The target was the toxin-antitoxin biofilm protein TabA, from Gammaproteobacteria: MIVGNIHNLQPWLPDVLRQAIEHIKAHVTDETAKGKHDIDGNRLFYLVSEDMTEPFEKRRAEYHARYLDIQIVLKGQEGMTFSTQPAGAPETDWLVDKDIAFLPEGAEEKTVILNEGDFVVFYPGEVHKPLCAVGAPAQVRKAVVKLLVE

The starting design was a 92-residue minibinder: QGKVDEDYFFLMQKQFENKYDYMQKEKKNGPNLSVYNEPELDFLERQTQELKDMLFEKNGGDESNFSDEEKELLRKIKDYQEYVEEIKKKLQ

Modelled complex:
């Protein structure tokens, strides 16, 4: 897991992650359409979305097996809960077909708050619960970069 | 053949199904109206309708083309739309 801001990249950020974030900074604007945007086919792409944050008890914890996430807040604020421990047995296992598994309640014990320009990197196997409200539910615009890690 | 991207559709479906699962818990226990406000409910209505529109578009606007999984998703969407409408009425 890596936490930072797109306008203050740390010197030892892996080059592929730095290049992906620089691509977002150069190409994503307020006019960028919601949906999928390719950088390098299915190996590297991003999804632009708008959603409503929800109380953390309404959210499900998840992890991926094949893709790394770079989750970037473009507008608004997003809370996330996460774990530094190995994932337990999933409640719902769609890893083969959808590259996602969902965990029962209590799979996460830590919290991060992302403001505009903040990002978090989740590697395969890292448990996270996105779209948590910080206070009242609010709209958030985000880009999720997907990088295939074989 | 619709022009709906499958990765984006799955993102929207995933977000919807999480909300649907929570709705089922609320129906069982009774909704806590203090966690809802009209801007949130309006957003949820628009987001749910967007998913419904994408589901129809990917199938050429024709329910006869839906898979069994897609028919079940449509059933959940309609159930959720009705629930959000009920909550909006209770807040008025």
């Amino acid at each position: 897991m890596i936490v930072g801001n797109i306008h203050n990249l740390q010197p030892w950020l892996p080059d592929v992650l730095r290049q992906a974030i620089e691509h977002i900074k150069a190409h994503v604007t307020d006019e960028t359409a919601k949906g999928k945007h390719d950088i390098d086919g299915n190996r590297l792409f991003y999804l632009v979305s708008e959603d409503m944050t929800e109380p953390f008890e309404k959210r499900r914890a998840e992890y991926h097996a094949r893709y790394l996430d770079i989750q970037i807040v473009l507008k608004g604020q997003e809370g996330m809960t996460f774990s530094t421990q190995p994932a337990g047995a999933p409640e719902t296992d769609w890893l083969v077909d959808k590259d996602i598994a969902f965990l029962p309640e209590g799979a996460e014990e830590k919290t991060v708050i992302l403001n505009e320009g903040d990002f978090v990197v989740f590697y395969p196997g890292e448990v996270h619960k996105p779209l948590c409200a910080v206070g009242a539910p609010a709209q958030v615009r985000k880009a999720v970069v997907k990088l295939l890690v074989e | 053949q619709g022009k709906v991207d499958e990765d984006y559709f799955f993102l929207m479906q995933k977000q919807f199904e999480n909300k649907y699962d929570y709705m089922q818990k609320e129906k069982k226990n009774g909704p806590n109206l203090s966690v809802y406000n009209e801007p949130e409910l309006d957003f949820l209505e628009r987001q749910t309708q967007e998913l419904k529109d994408m589901l129809f578009e990917k199938n050429g606007g024709d329910e006869s083309n839906f898979s069994d999984e897609e028919k079940e998703l449509l059933r959940k969407i309609k159930d959720y739309q009705e629930y959000v409408e009920e909550i909006k009425k209770k807040l008025q």

The binder's first helix lay across several target strands and loops, reaching from Lys36 past Leu47 and Ile100 to Lys58 and Arg60. Its second helix met the target around Asp51 and Met52 and also reached Lys34. All structures and outcomes here were computed by prediction, and none was measured. Each mutant was compared with the parent sequence, meaning the best design up to that point.

## Phe43Met + Glu50Asp

In the binder's second helix, Phe43 rested on the target's Asp51, Met52 and Gln139, while Glu50 formed a salt bridge with Lys34. For predicted binding, the pair was harmful. Met43 kept the ring's partners, but Asp50 only grazed Lys34. The shorter acid probably lacked the reach, although losing the ring may also have mattered.

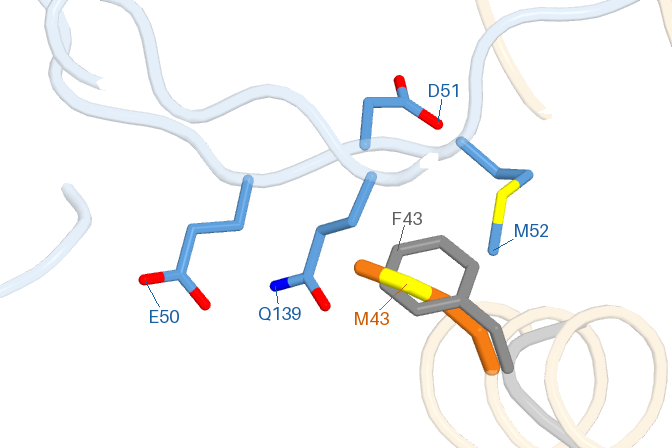
Phe43Met beside target Glu50, Asp51, Met52 and Gln139, with the old side chain gray, the new one orange and target residues blue. Throughout, dashed lines are the polar contacts of just the one model drawn; the text goes by what most predictions agree on, which may be fewer bonds.

## Asp7Val

Binder Asp7 lay against the target's Phe45 and Lys36, pairing with the lysine's charge. With Asp7Val, modelled binding came out weaker than for the parent sequence. Valine touched both residues and added Leu47, but the extra nonpolar contact apparently could not repay the lost salt bridge.

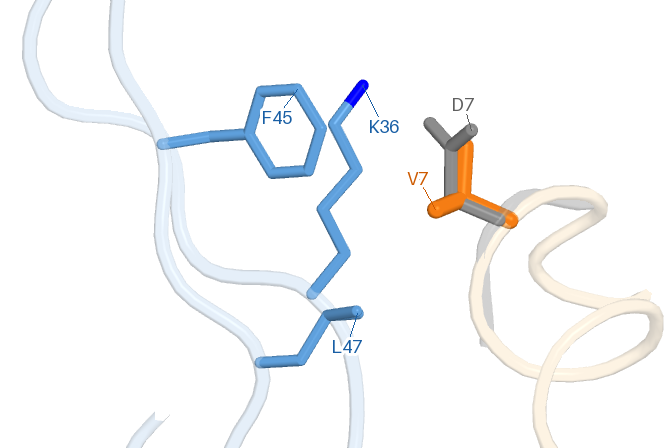
Asp7Val with target Lys36, Phe45 and Leu47.

## Phe43Tyr

This change added a hydroxyl to the binder ring that met the target's Asp51, Met52 and Gln139. The mutant was predicted to bind worse. Tyr43 retained Met52 and Gln139 but left Asp51, suggesting that the hydroxyl displaced a closely fitted ring.

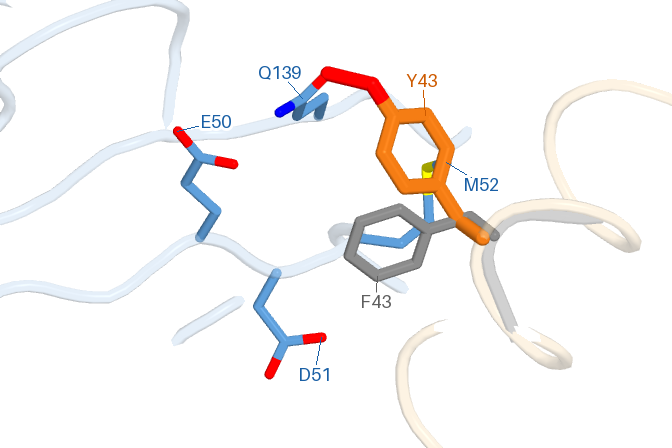
Phe43Tyr among target Glu50, Asp51, Met52 and Gln139.

## Asn18Glu + Phe43Ser

Binder Asn18 touched the target's Arg60, and Phe43 covered the patch around Met52. In the prediction, this mutant looked like a step backward. Glu18 gained a salt bridge to Arg59 but sat near the like-charged Glu62, and little Ser43 reached only Met52. Repulsion, lost packing or both could have been responsible.

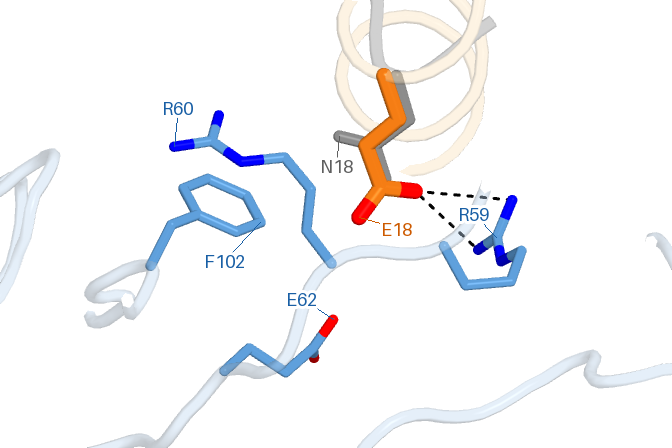
Asn18Glu near target Arg59, Arg60, Glu62 and Phe102.

## Asp7Leu + Glu40Met

Here the binder gave up Asp7, the partner of target Lys36, and Glu40, which lay on Met52 and Pro137. Computed binding was diminished. Leu7 touched only Phe45 and Met40 only Met52, while binder Lys14 lost Glu62, Ile100 and Phe102. The result fitted a need for charge at position 7, though the disturbance spread well beyond it.

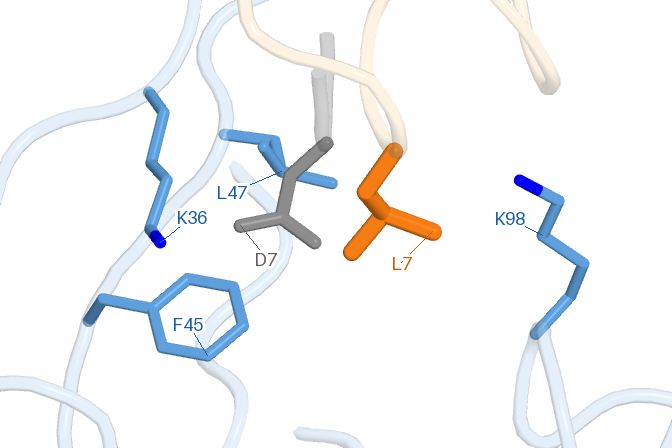
Asp7Leu with target Lys36, Phe45, Leu47 and Lys98.

## Lys14Glu + Phe43Val

Binder Lys14 bridged to the target's Glu62 and lay across Ile100 and Phe102, while Phe43 sat against Asp51, Met52 and Gln139. Replacing both was detrimental to predicted binding. Glu14 preserved the nonpolar contacts but put acid beside acid, and Val43 held only Met52. Either was a plausible cost.

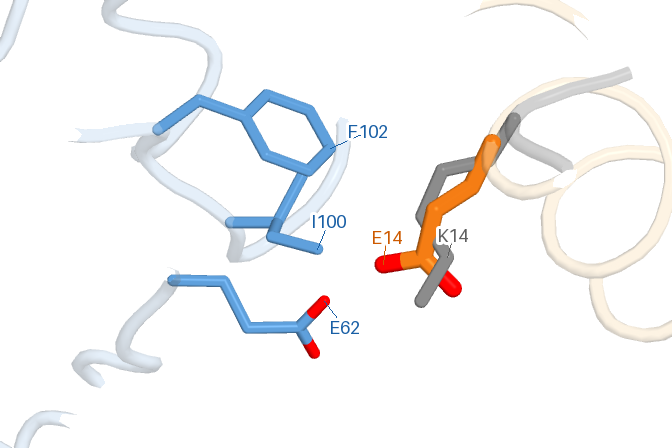
Lys14Glu next to target Glu62, Ile100 and Phe102.

## Tyr8Trp

The binder's Tyr8 leaned on the target loop at Lys34 and Gly35. With tryptophan there, binding was expected to be weaker than for the parent sequence. Trp8 kept both contacts and added Ser49, and salt bridges appeared elsewhere, so the contacts did not explain the decline.

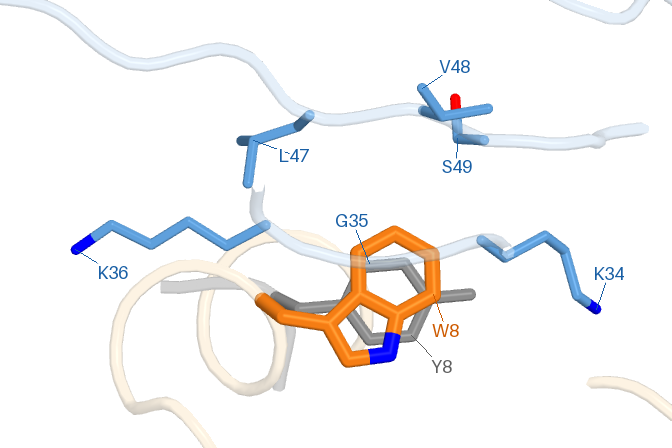
Tyr8Trp along target Lys34 to Lys36 and Leu47 to Ser49.

## Phe10Ile + Leu11His

Binder Phe10 nestled against the target's Trp94, Lys98 and Ile100, and Leu11 against Leu47. This mutant was predicted to bind about as well as the parent sequence. His11 still met Leu47, whereas Ile10 kept only Lys98. Binder Glu17 came to rest on Trp94, perhaps offsetting some of the lost packing.

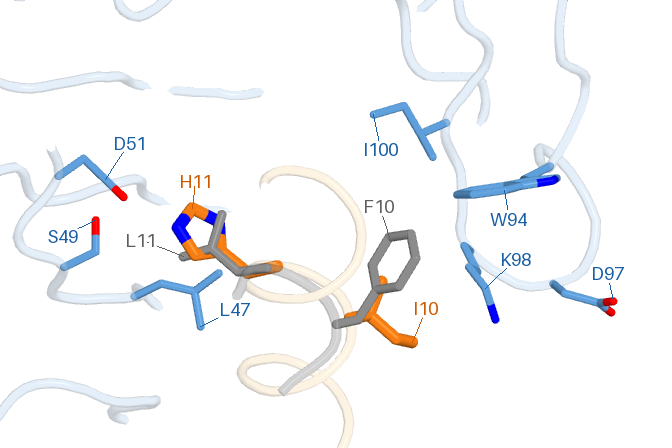
Phe10Ile + Leu11His with target Leu47, Ser49, Asp51, Trp94, Lys98 and Ile100.

## Phe10Leu + Glu26Asn

Binder Phe10, on the target's Trp94 patch, was changed together with Glu26, which just brushed Lys58. The model showed a setback. Leu10 retained only Lys98, and Asn26 had no lasting contact. Since Ile10 had shed the same partners in a neutral mutant, lost packing alone was an incomplete explanation. Removing an acid near Lys58 may have contributed.

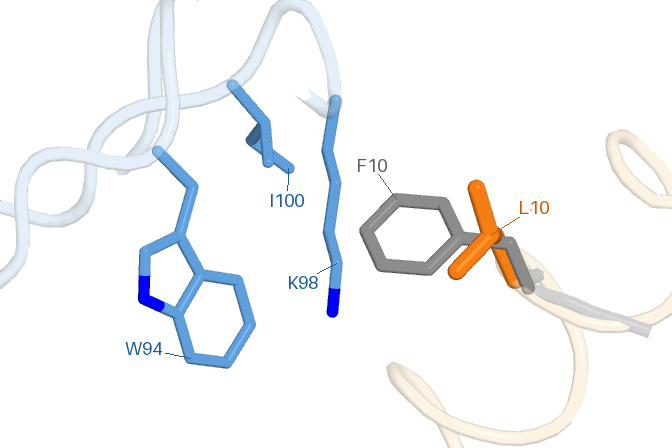
Phe10Leu facing target Trp94, Lys98 and Ile100.

## Phe10Trp

Here a larger ring replaced the binder phenylalanine that touched target Trp94, Lys98 and Ile100. Predicted binding was essentially unaffected. Trp10 held Trp94 and Lys98 but not Ile100, suggesting that the site accepted extra bulk without rewarding it.

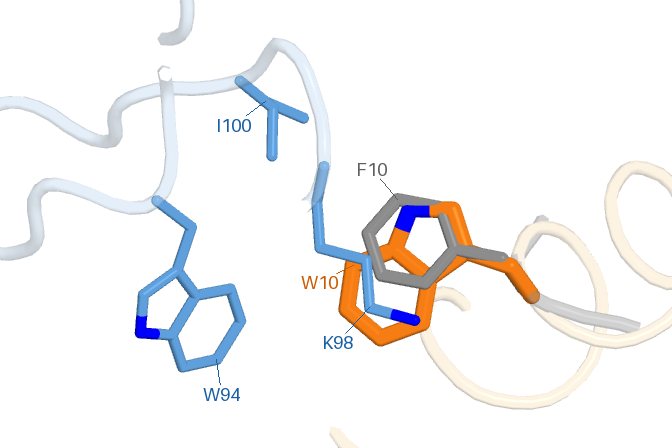
Phe10Trp beside target Trp94, Lys98 and Ile100.

## Phe10Pro

Proline took the same place in the binder's first helix, opposite the target's Trp94 patch. For computed binding, this was severely harmful, and no reliable bound arrangement emerged. Proline lacks the backbone hydrogen that a helix uses for bonding, so it probably distorted the segment carrying the neighboring contacts.

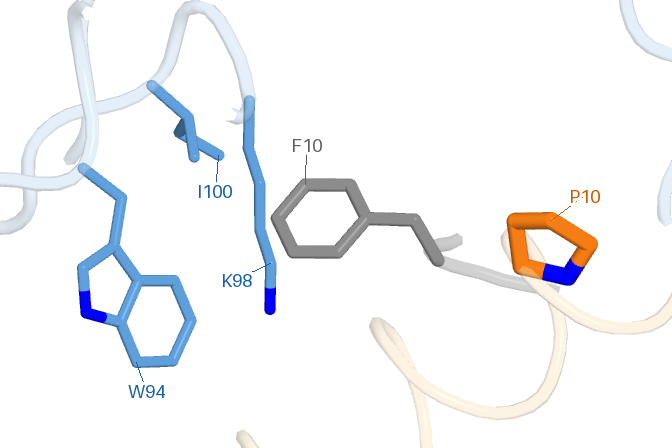
Phe10Pro with target Trp94, Lys98 and Ile100.

## Tyr8Lys + Glu17Lys

Binder Tyr8 rested on the target's Lys34 and Gly35, while Glu17 only skimmed Trp94. With both turned to lysine, predicted binding came out far weaker, and the model could not place the binder with confidence. Added positive charge may have repelled the target's lysines, but the two changes were not separated.

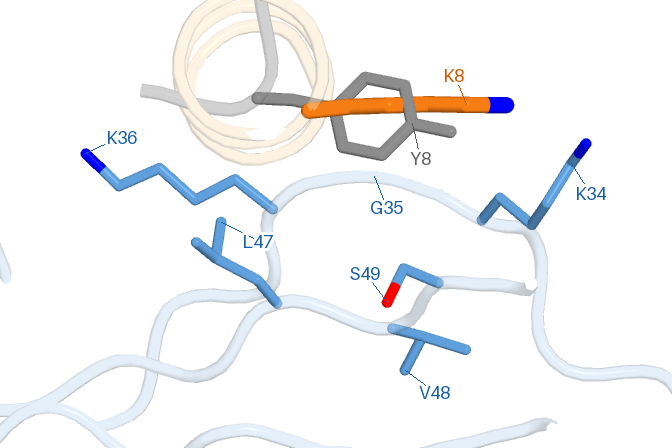
Tyr8Lys, laid onto the parent sequence's pose, near target Lys34 to Lys36 and Leu47 to Ser49.

## Asp7Gln + Asp21Gln

Binder Asp7 and Asp21 formed salt bridges with the target's Lys36 and Arg60, respectively. The mutant was predicted to bind less well. Both glutamines still touched those partners but had no charge to offer, suggesting that polarity alone was insufficient at one or both sites.

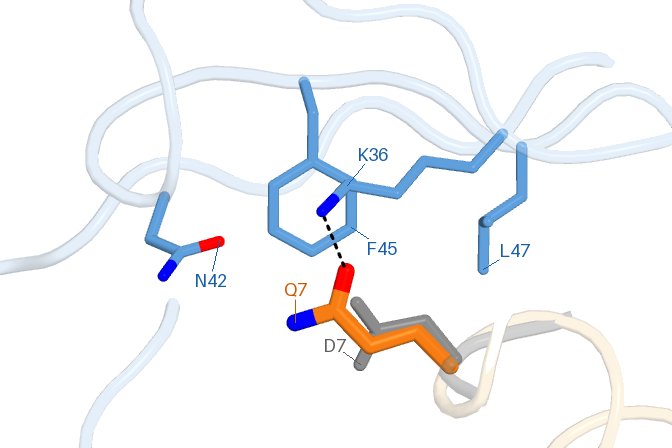
Asp7Gln with target Lys36, Asn42, Phe45 and Leu47.

## Tyr22Gln

Binder Tyr22 lay against the target's Lys58. In the prediction, this mutant looked like an improvement, and it became the parent sequence. Gln22 still touched Lys58. Binder Asn18 traded Arg60 for a hydrogen bond to Glu54, and Asp5 bridged to Lys36, although that bridge had also appeared in weaker mutants. The slimmer side chain may have let the helix settle better against this polar surface.

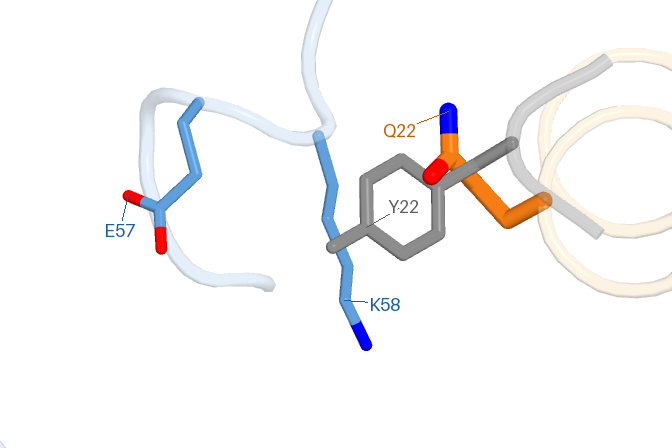
Tyr22Gln beside target Glu57 and Lys58.

## Val35Asp + Leu44Tyr

Here two changes were added to the Gln22 parent sequence, at Val35 in a binder loop and Leu44 in the second helix, neither of which had steady target contact. Modelled binding was enhanced, and both were kept. Tyr44 reached the target's Met52, while Asp35 stayed clear. Binder Gln22 gained hydrogen bonds to Glu54 and the Lys58 backbone, and Lys19 switched from Asp51 to Glu54. Wider coverage of Met52 was a plausible cause, but neither change was tested alone.

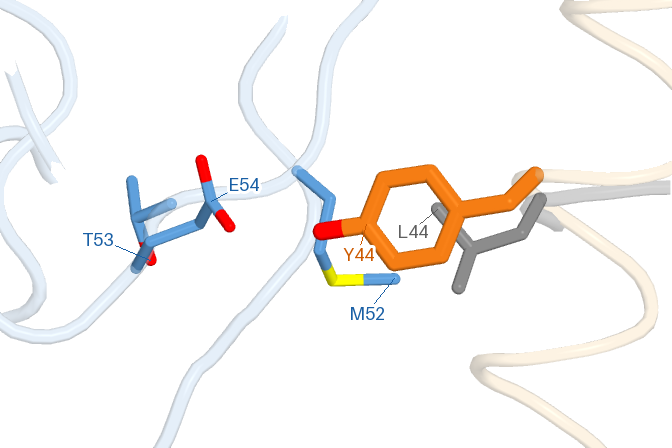
Leu44Tyr near target Met52, Thr53 and Glu54.

## The resulting design

The best design carried Tyr22Gln + Val35Asp + Leu44Tyr and was predicted to bind far better than the start, with a confidently modelled interface: QGKVDEDYFFLMQKQFENKYDQMQKEKKNGPNLSDYNEPELDFYERQTQELKDMLFEKNGGDESNFSDEEKELLRKIKDYQEYVEEIKKKLQ

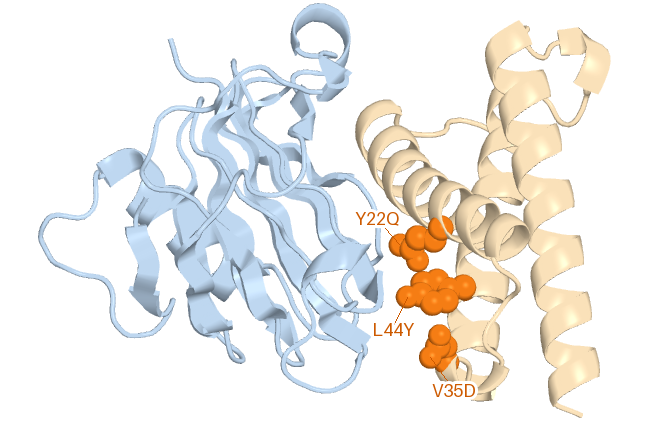
The final complex, with the target pale blue, the binder pale orange and the changed side chains as orange spheres.

## What the predictions favored

The predictions favored matched charges along the binder, most clearly an acid at position 7 for target Lys36. Lys14 opposite Glu62 and Glu50 opposite Lys34 also seemed worth keeping, though they were only altered in pairs. Asp21, another starting salt bridge, no longer featured in the final interface.

Aromatic fit appeared to matter more than size. Tyrosine was preferred at binder position 8 against target Lys34 and Gly35, and phenylalanine at 43 against Asp51, Met52 and Gln139. Tyr44, introduced with Asp35, extended that patch. Position 10 accepted phenylalanine or tryptophan, and isoleucine alongside His11. Near target Glu54 and Lys58, glutamine at 22 was favored over tyrosine.

The predictions argued against neutralizing Asp7, replacing Phe43, enlarging Tyr8 and, most strongly, against proline at position 10 or lysines at 8 and 17 together.